# A nanobody against a CdiI immunity protein

The surface this nanobody covered was strongly acidic, a patch of helices and loops where aspartates and glutamates surrounded a few hydrophobic side chains. It belonged to a CdiI immunity protein domain-containing protein from Actinopolyspora.

Target: MNEENAFETRFREAQLEDGHWRTASTDDYLAMWRELVALCEDGYDDITDEYEFDLQARDALEIALNDPALNEHEEISELRARVFEIDARIRDILCDHPVKNPDSHPWWNCYIPRFGRRDFAEDVYSRYGLSIRIVD

Starting nanobody: QVQLVESGGGLVQVGGSLRLSCVVSGSISEDSRTGWYRQAPGKRREMVADIYLGDIIRYAGSVKGRFTISRDNAKKTSYLQMNNVKPEDTGVYYCRLIQGKSYWGQGTQVTVSS

Here is the predicted structure of the unmutated complex.
């Protein structure tokens, strides 16, 4: 059985200091972020409150990427590469115009996919006044 | 290929209990996200409970302490145990599965009467 290594231990500690999930690993948060992006690529199908909840996976990853102690570990380079690979996928489908102030919100929270399922698209319009394409 | 079928809905008296089941046909990943949603007449669909990656369980504030979500991967089934039901729990209950994409069941009606 593999023991949790020092990188994962610090990852968890950094999350707890920010009040995030204490039992999830870097692989867990990467899986969560990847799954949200896949859902957006297929057409996100929930309301904006749930979309914002789902974005918390990327918030947790950002905490780690900015943590000074984690940045002393060699593993940080692989984590950053894996996060940025997933980021690139969703950035290809985001609207160009932000729905929140980019000076006070991270990019994944400021920009909405330019298409989604009907429930999402209608809620985006209701909340932000933004029309996005409805897919199937 | 994935299909979800809810069952267990029906009429229940205020303060009573009801157990909803959702059977998945096809492949299910143990890492998949399973949830229960509901839609009351004239309202939009809302999350009731879900099981998120790593066995993280979340409940809507309106059902916390009264409803319990669980899943049995061997049976490909998720459950919503509804206790101490209230009139505002009336609605169509849907199960949802996310694994690569989102899958929804057809819904099962729950009606709470006095």
């Amino acid at each position: 059985m593999n023991e949790e290594n020092a990188f994962e231990t610090r990852f968890r500690e950094a999350q707890l200091e920010d009040g995030h999930w204490r039992t999830a690993s870097t692989d867990d948060y990467l899986a969560m972020w990847r799954e949200l992006v896949a859902l957006c690529e297929d057409g996100y199908d929930d309301i904006t409150d749930e979309y914002e909840f789902d974005l918390q996976a990327r918030d947790a990853l950002e905490i780690a990427l900015n943590d000074p102690a984690l940045n002393e570990h060699e593993e940080i380079s692989e984590l950053r590469a894996r996060v940025f690979e997933i980021d690139a996928r969703i950035r290809d489908i985001l609207c160009d115009h932000p729905v929140k102030n980019p000076d006070s919100h991270p990019w994944w929270n400021c920009y909405i996919p330019r298409f989604g399922r009907r429930d999402f698209a209608e809620d985006v319009y209701s909340r932000y006044g933004l029309s996005i394409r409805i897919v199937d | 290929q994935v299909q979800l079928v809810e069952s267990g809905g029906g009429l229940v008296q205020v303060g009573g209990s009801l157990r909803l089941s959702c059977v998945v046909s096809g492949s299910i990943s143990e890492d998949s996200r399973t949830g229960w949603y509901r839609q009351a007449p004239g309202k939009r669909r809302e999350m009731v409970a879900d099981i998120y990656l790593g066995d993280i369980i979340r409940y809507a504030g309106s059902v916390k302490g009264r409803f319990t979500i669980s899943r049995d991967n061997a049976k490909k089934t998720s459950y919503l145990q509804m206790n101490n039901v209230k009139p505002e729990d009336t609605g169509v209950y849907y199960c949802r599965l996310i694994q690569g994409k989102s899958y929804w069941g057809q819904g099962t009606q729950v009606t709470v009467s006095s």

Numbering runs sequentially along each chain, without an antibody scheme. All structures and outcomes here were computed, with designs judged at their modelled interface, and nothing was measured. Each mutant was built from and compared with the best design so far, the incumbent. Substitutions are always in the binder, and the residues they touch are the target's.

1. The first mutant changed Q to Y at position 99 and K to R at position 101, in CDR3. Q99 had made a backbone hydrogen bond to target E35, and K101 had rested against D42. Predicted affinity increased, and this became the incumbent. Y99 found no lasting partner, while R101 added a salt bridge to D42, a plausible source of the gain despite the like charge of target R117 nearby.

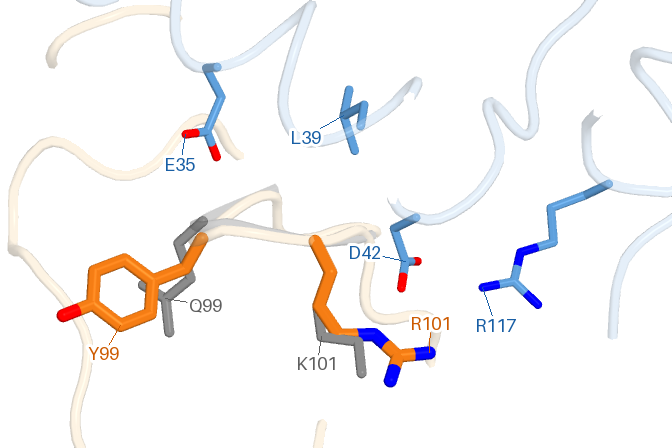
K to R at 101 and Q to Y at 99 beside target E35, D42 and R117, with old side chains gray, new ones orange and the target blue. In every panel, a dashed line is a polar contact in that particular model; the text goes by what most predictions agree on, which may be fewer bonds.

2. Next came L to Y at position 53, I to T at 56, R to I at 58 and G to K at 100. L53 had touched target D28 and M32, I56 touched W21, and G100 grazed A38. R58 paired with E50 and lay against F53. This was a far poorer predicted binder, with no reliable placement. Isoleucine cannot form a salt bridge, though any of the substitutions could have contributed.

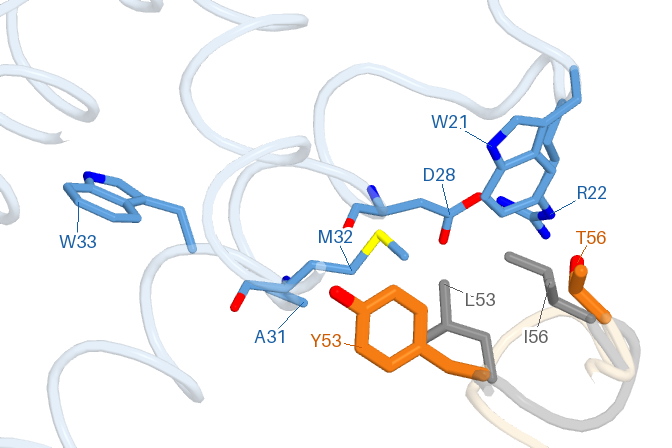
L to Y at 53 and I to T at 56, overlaid on the earlier pose near target W21, D28 and M32.

3. R to W at position 58 replaced the partner of target E50 and F53, and G to Y at 100 added a ring near A38. The pair was predicted to be strongly deleterious, and the pose became uncertain. Lost charge or added bulk might explain it.

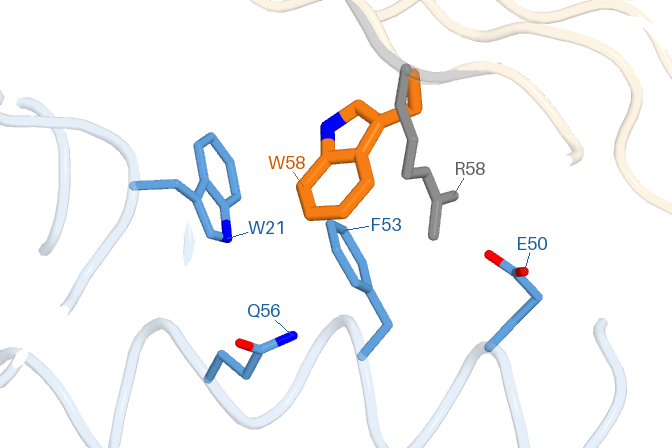
R to W at 58, overlaid on the earlier pose near target E50 and F53.

4. CDR2 received Y to F at position 52, G to S at 54, I to F at 56 and R to K at 58. Y52 had touched target M32 and F53 and hydrogen-bonded to D54. G54 had no regular contact, I56 touched W21, and R58 met E50 and F53. Predicted affinity decreased. K58 kept both partners and F56 reached Y29, M32 and F53, but F52 lacked the hydroxyl to bond with D54. Binder D50 also came near that aspartate, so poorer electrostatics may have outweighed the new packing.

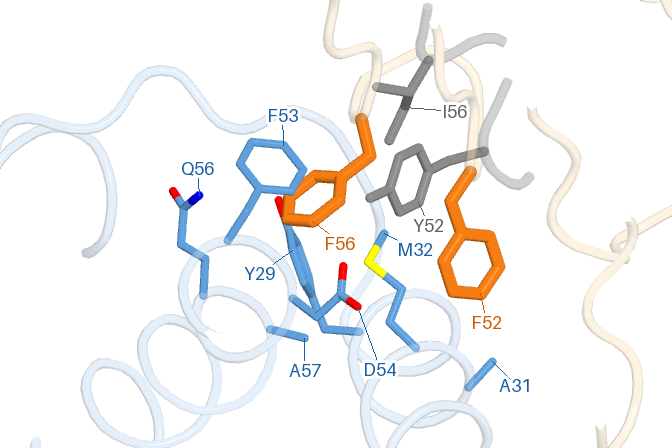
I to F at 56 and Y to F at 52 among target Y29, M32, F53 and D54.

5. This mutant combined Y to F at position 52, D to N at 55, I to W at 56 and R to S at 58. D55 had no stable partner, while the others covered target W21, M32, E50, F53 and D54. It was expected to be a much weaker binder and could not be placed reliably. Removing the partners of both E50 and D54 was a likely cost.

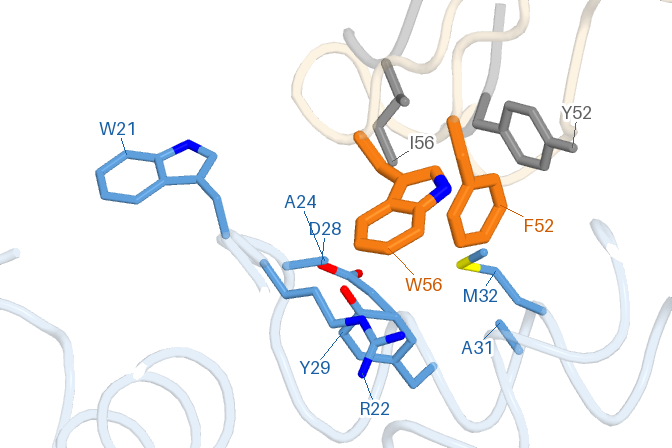
I to W at 56 and Y to F at 52 near target W21, A24 and M32.

6. R to Y at position 58 and R to H at 101 replaced the arginines paired with target E50 and D42. Predicted affinity fell sharply, leaving no trustworthy pose. Tyrosine and histidine are usually uncharged, which probably suited these carboxylates poorly.

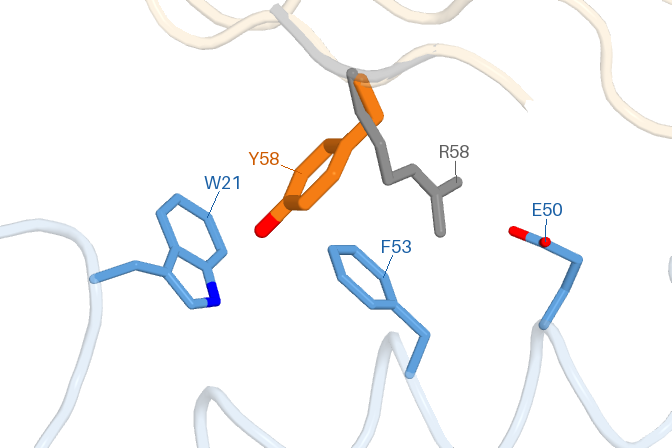
R to Y at 58, overlaid on the earlier pose near target W21, E50 and F53.

7. Y to S at position 52 removed the ring beside target M32, F53 and D54, and R to A at 96 removed the arginine bridging D45 and D46. The result was a far poorer predicted binder of uncertain pose. Such short side chains presumably could not reach those partners.

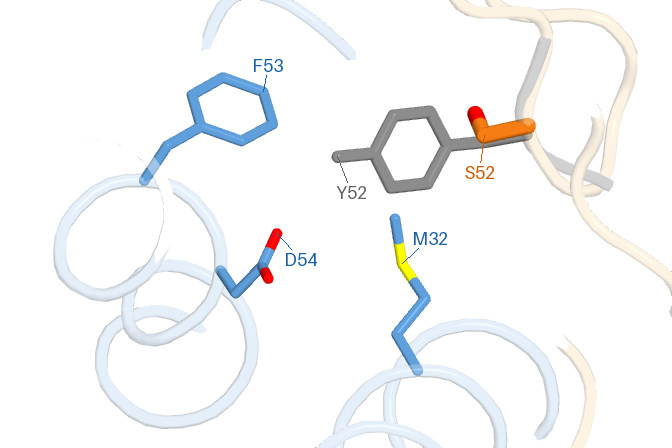
Y to S at 52, overlaid on the earlier pose near target M32, F53 and D54.

8. D to Y at position 55 altered a residue without a regular partner, and S to A at 102 altered one hydrogen-bonded to target D45. The combination was predicted to be neutral, so the incumbent stayed. Y55 hydrogen-bonded to D28 and the T23 backbone, while A102 merely rested against D45. Gain and loss may have cancelled.

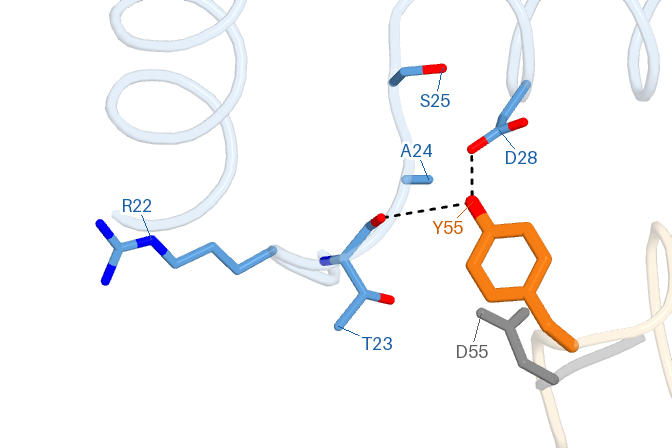
D to Y at 55 beside target T23 and D28.

9. R to T at position 33 and Y to N at 52 both concerned target D54, which R33 had held by a salt bridge and Y52 by a hydrogen bond. Much weaker binding was expected, and no dependable pose emerged. The shorter replacements may have left D54 unpartnered and M32 uncovered.

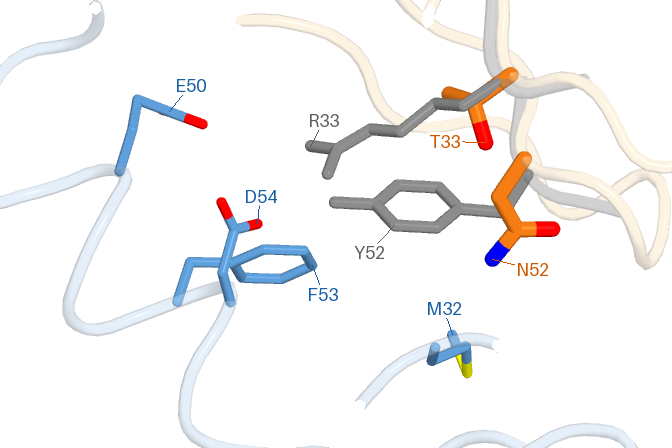
Y to N at 52 and R to T at 33, overlaid on the earlier pose near target M32 and D54.

10. D to Y at position 55 returned, with I to V at 56 and R to I at 101. D55 had been free, I56 touched target W21, and R101 paired with D42. The set was predicted to be highly deleterious, with the placement unresolved. Since Y55 had been tolerated in mutant 8, suspicion fell on the trimmed packing or the hydrophobic residue facing D42.

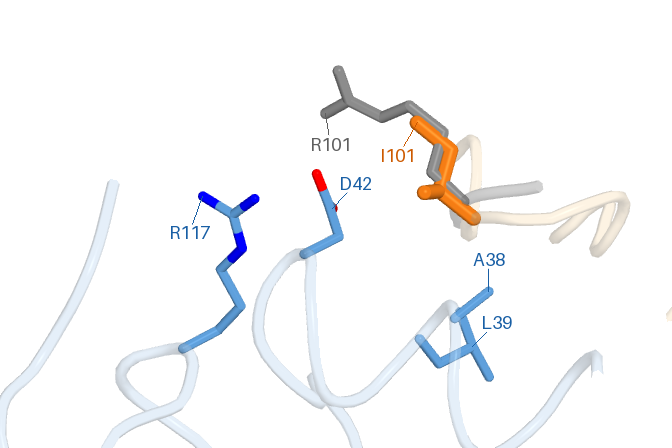
R to I at 101, overlaid on the earlier pose near target D42 and R117.

11. The substitutions were R to G at position 58, I to L at 98 and G to A at 100. R58 had met target E50 and F53, I98 touched E35, and G100 brushed A38. Predicted affinity decreased. The binder shifted, with R33 and Y37 taking over E50, but Y37 lost target D46, binder R45 lost D119, and L98 and A100 had no lasting contacts. The rearrangement perhaps compensated only partly for the missing arginine.

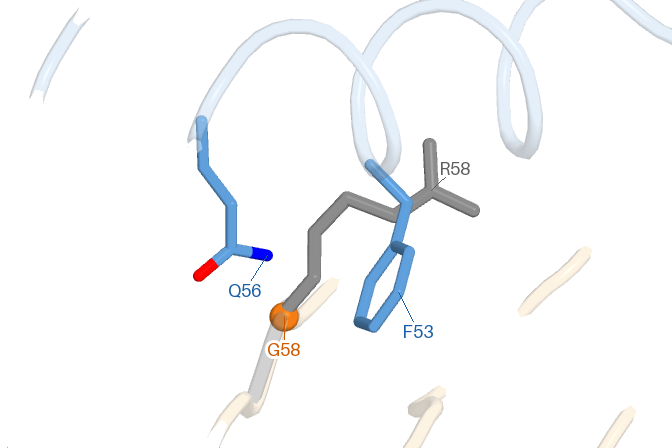
R to G at 58 near target F53 and Q56, with the old binder overlaid on the new pose.

12. This mutant carried Y to W at position 52, L to F at 53, D to E at 55 and S to K at 102. Y52 and L53 had covered the area around target M32, D55 was free, and S102 bonded to D45. It was a much poorer predicted binder without a settled pose. Every side chain grew, so crowding was a possible cause.

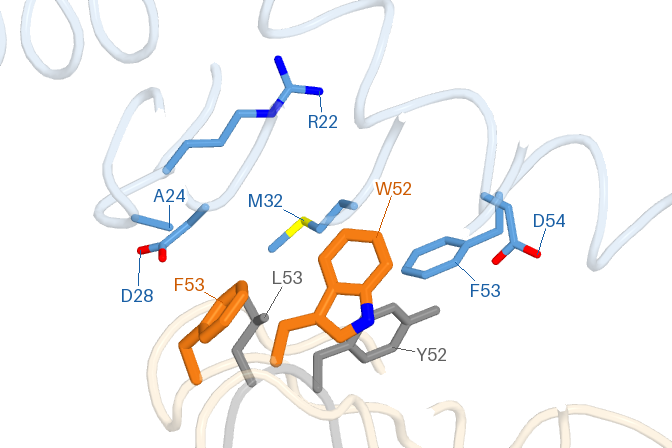
Y to W at 52 and L to F at 53 near target D28, M32 and F53.

13. R to N at position 58, the partner of target E50 and F53, accompanied G to Y at 100, near A38. Predicted affinity dropped steeply and the pose was unreliable. As in mutant 3, lost charge and the added ring could not be separated.

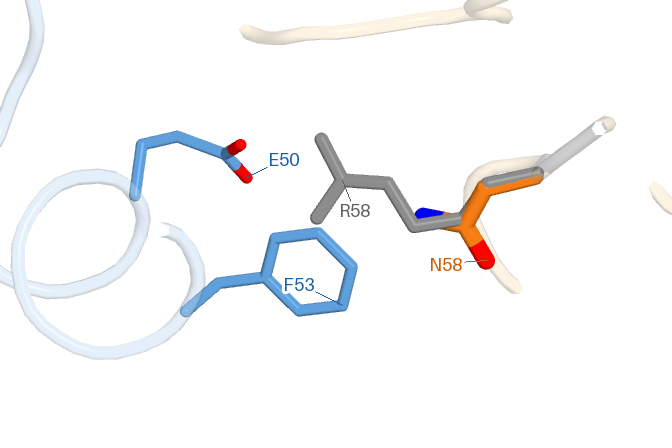
R to N at 58, overlaid on the earlier pose near target E50 and F53.

14. R to M at position 33 joined Y to V at 99, R to P at 101 and S to F at 102. Y99 had been free, while the others bonded to target D54, D42 and D45, respectively. The mutant was expected to be a far weaker binder, and its placement was doubtful. Nonpolar side chains probably could not repay the cost of burying those carboxylates.

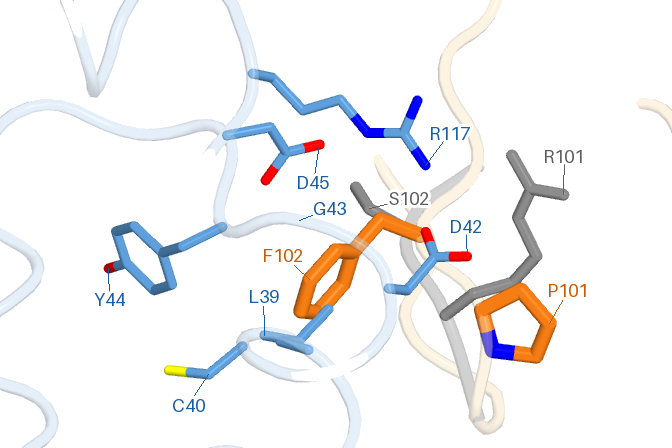
S to F at 102 and R to P at 101, overlaid on the earlier pose near target D42 and D45.

15. I to V at position 56, R to N at 96 and R to K at 101 altered the contacts with target W21, the D45 and D46 pair, and D42. They were predicted to be severely deleterious, yielding no credible pose. The starting design had accommodated K101, making the lost charge at 96 a likelier culprit, though V56 was not cleared.

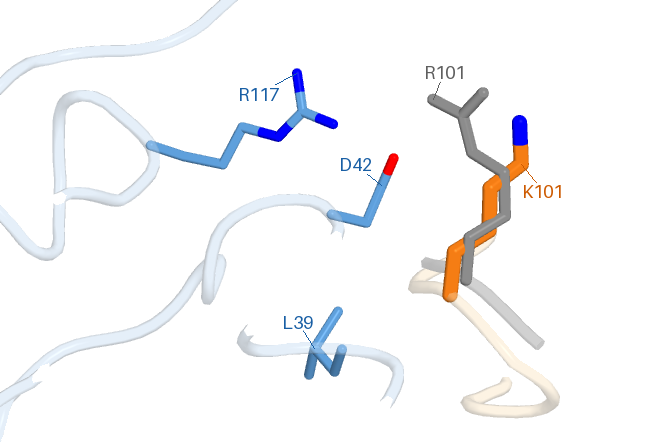
R to K at 101 near target L39, D42 and R117.

16. T to V at position 34, G to A at 54 and I to T at 57 changed residues with no regular target contact. This was a better predicted binder and became the incumbent. The new residues made no lasting contacts either, so the contacts did not explain the gain.

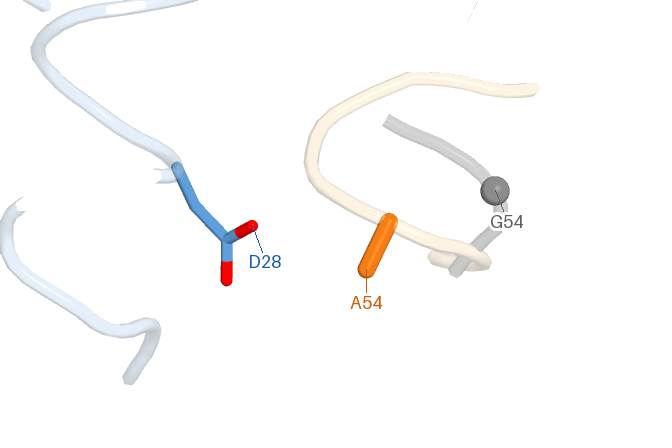
G to A at 54 near target D28, with the old binder overlaid on the new pose.

17. CDR1 took S to F at position 29, D to Y at 31 and S to A at 32, all previously without stable contacts. L to P at 53 replaced the residue touching target D28 and M32. Predicted affinity increased, and the mutant was kept. None of the new residues held the target. Binder R58 gained H20, while Y52 lost F53 and I98 lost E35. Reduced negative charge or a stiffer CDR2 might have helped, but the contacts gave no clear answer.

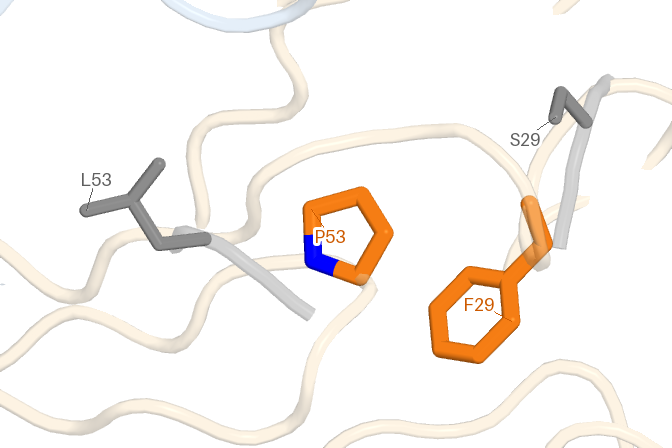
L to P at 53 and S to F at 29, with the old binder overlaid on the new pose and no target residue near enough to draw.

The best design combined mutants 1, 16 and 17. It was a far better predicted binder than the start, with a confidently modelled interface.

Final nanobody: QVQLVESGGGLVQVGGSLRLSCVVSGSIFEYARVGWYRQAPGKRREMVADIYPADITRYAGSVKGRFTISRDNAKKTSYLQMNNVKPEDTGVYYCRLIYGRSYWGQGTQVTVSS

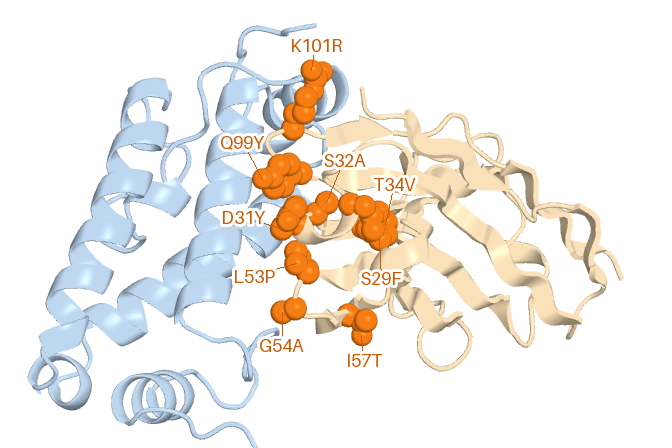
The final complex, with the target pale blue, the binder pale orange and side chains differing from the start as orange spheres.

The predictions favored arginines facing this target's carboxylates: binder R33 with D54, R58 with E50, R96 with D45 and D46, and R101 with D42. Framework R44 and R45, never varied, reached D123 and D119. Hydrogen bonds completed the polar network, from binder Y37 to D46, from S102 and W104 to D45, and from the G100 backbone to E35.

The target's hydrophobic patch suited an aromatic Y52 against W21 and M32, an aliphatic I56 against W21 and A24, and the long side chain of R58 against H20 and F53. Because substitutions always came in groups, individual credit remained uncertain. Still, the predictions argued against neutralizing the arginines at 33, 58, 96 or 101, or replacing Y52, I56 or G100. They favored keeping that network and varying the loop positions around it.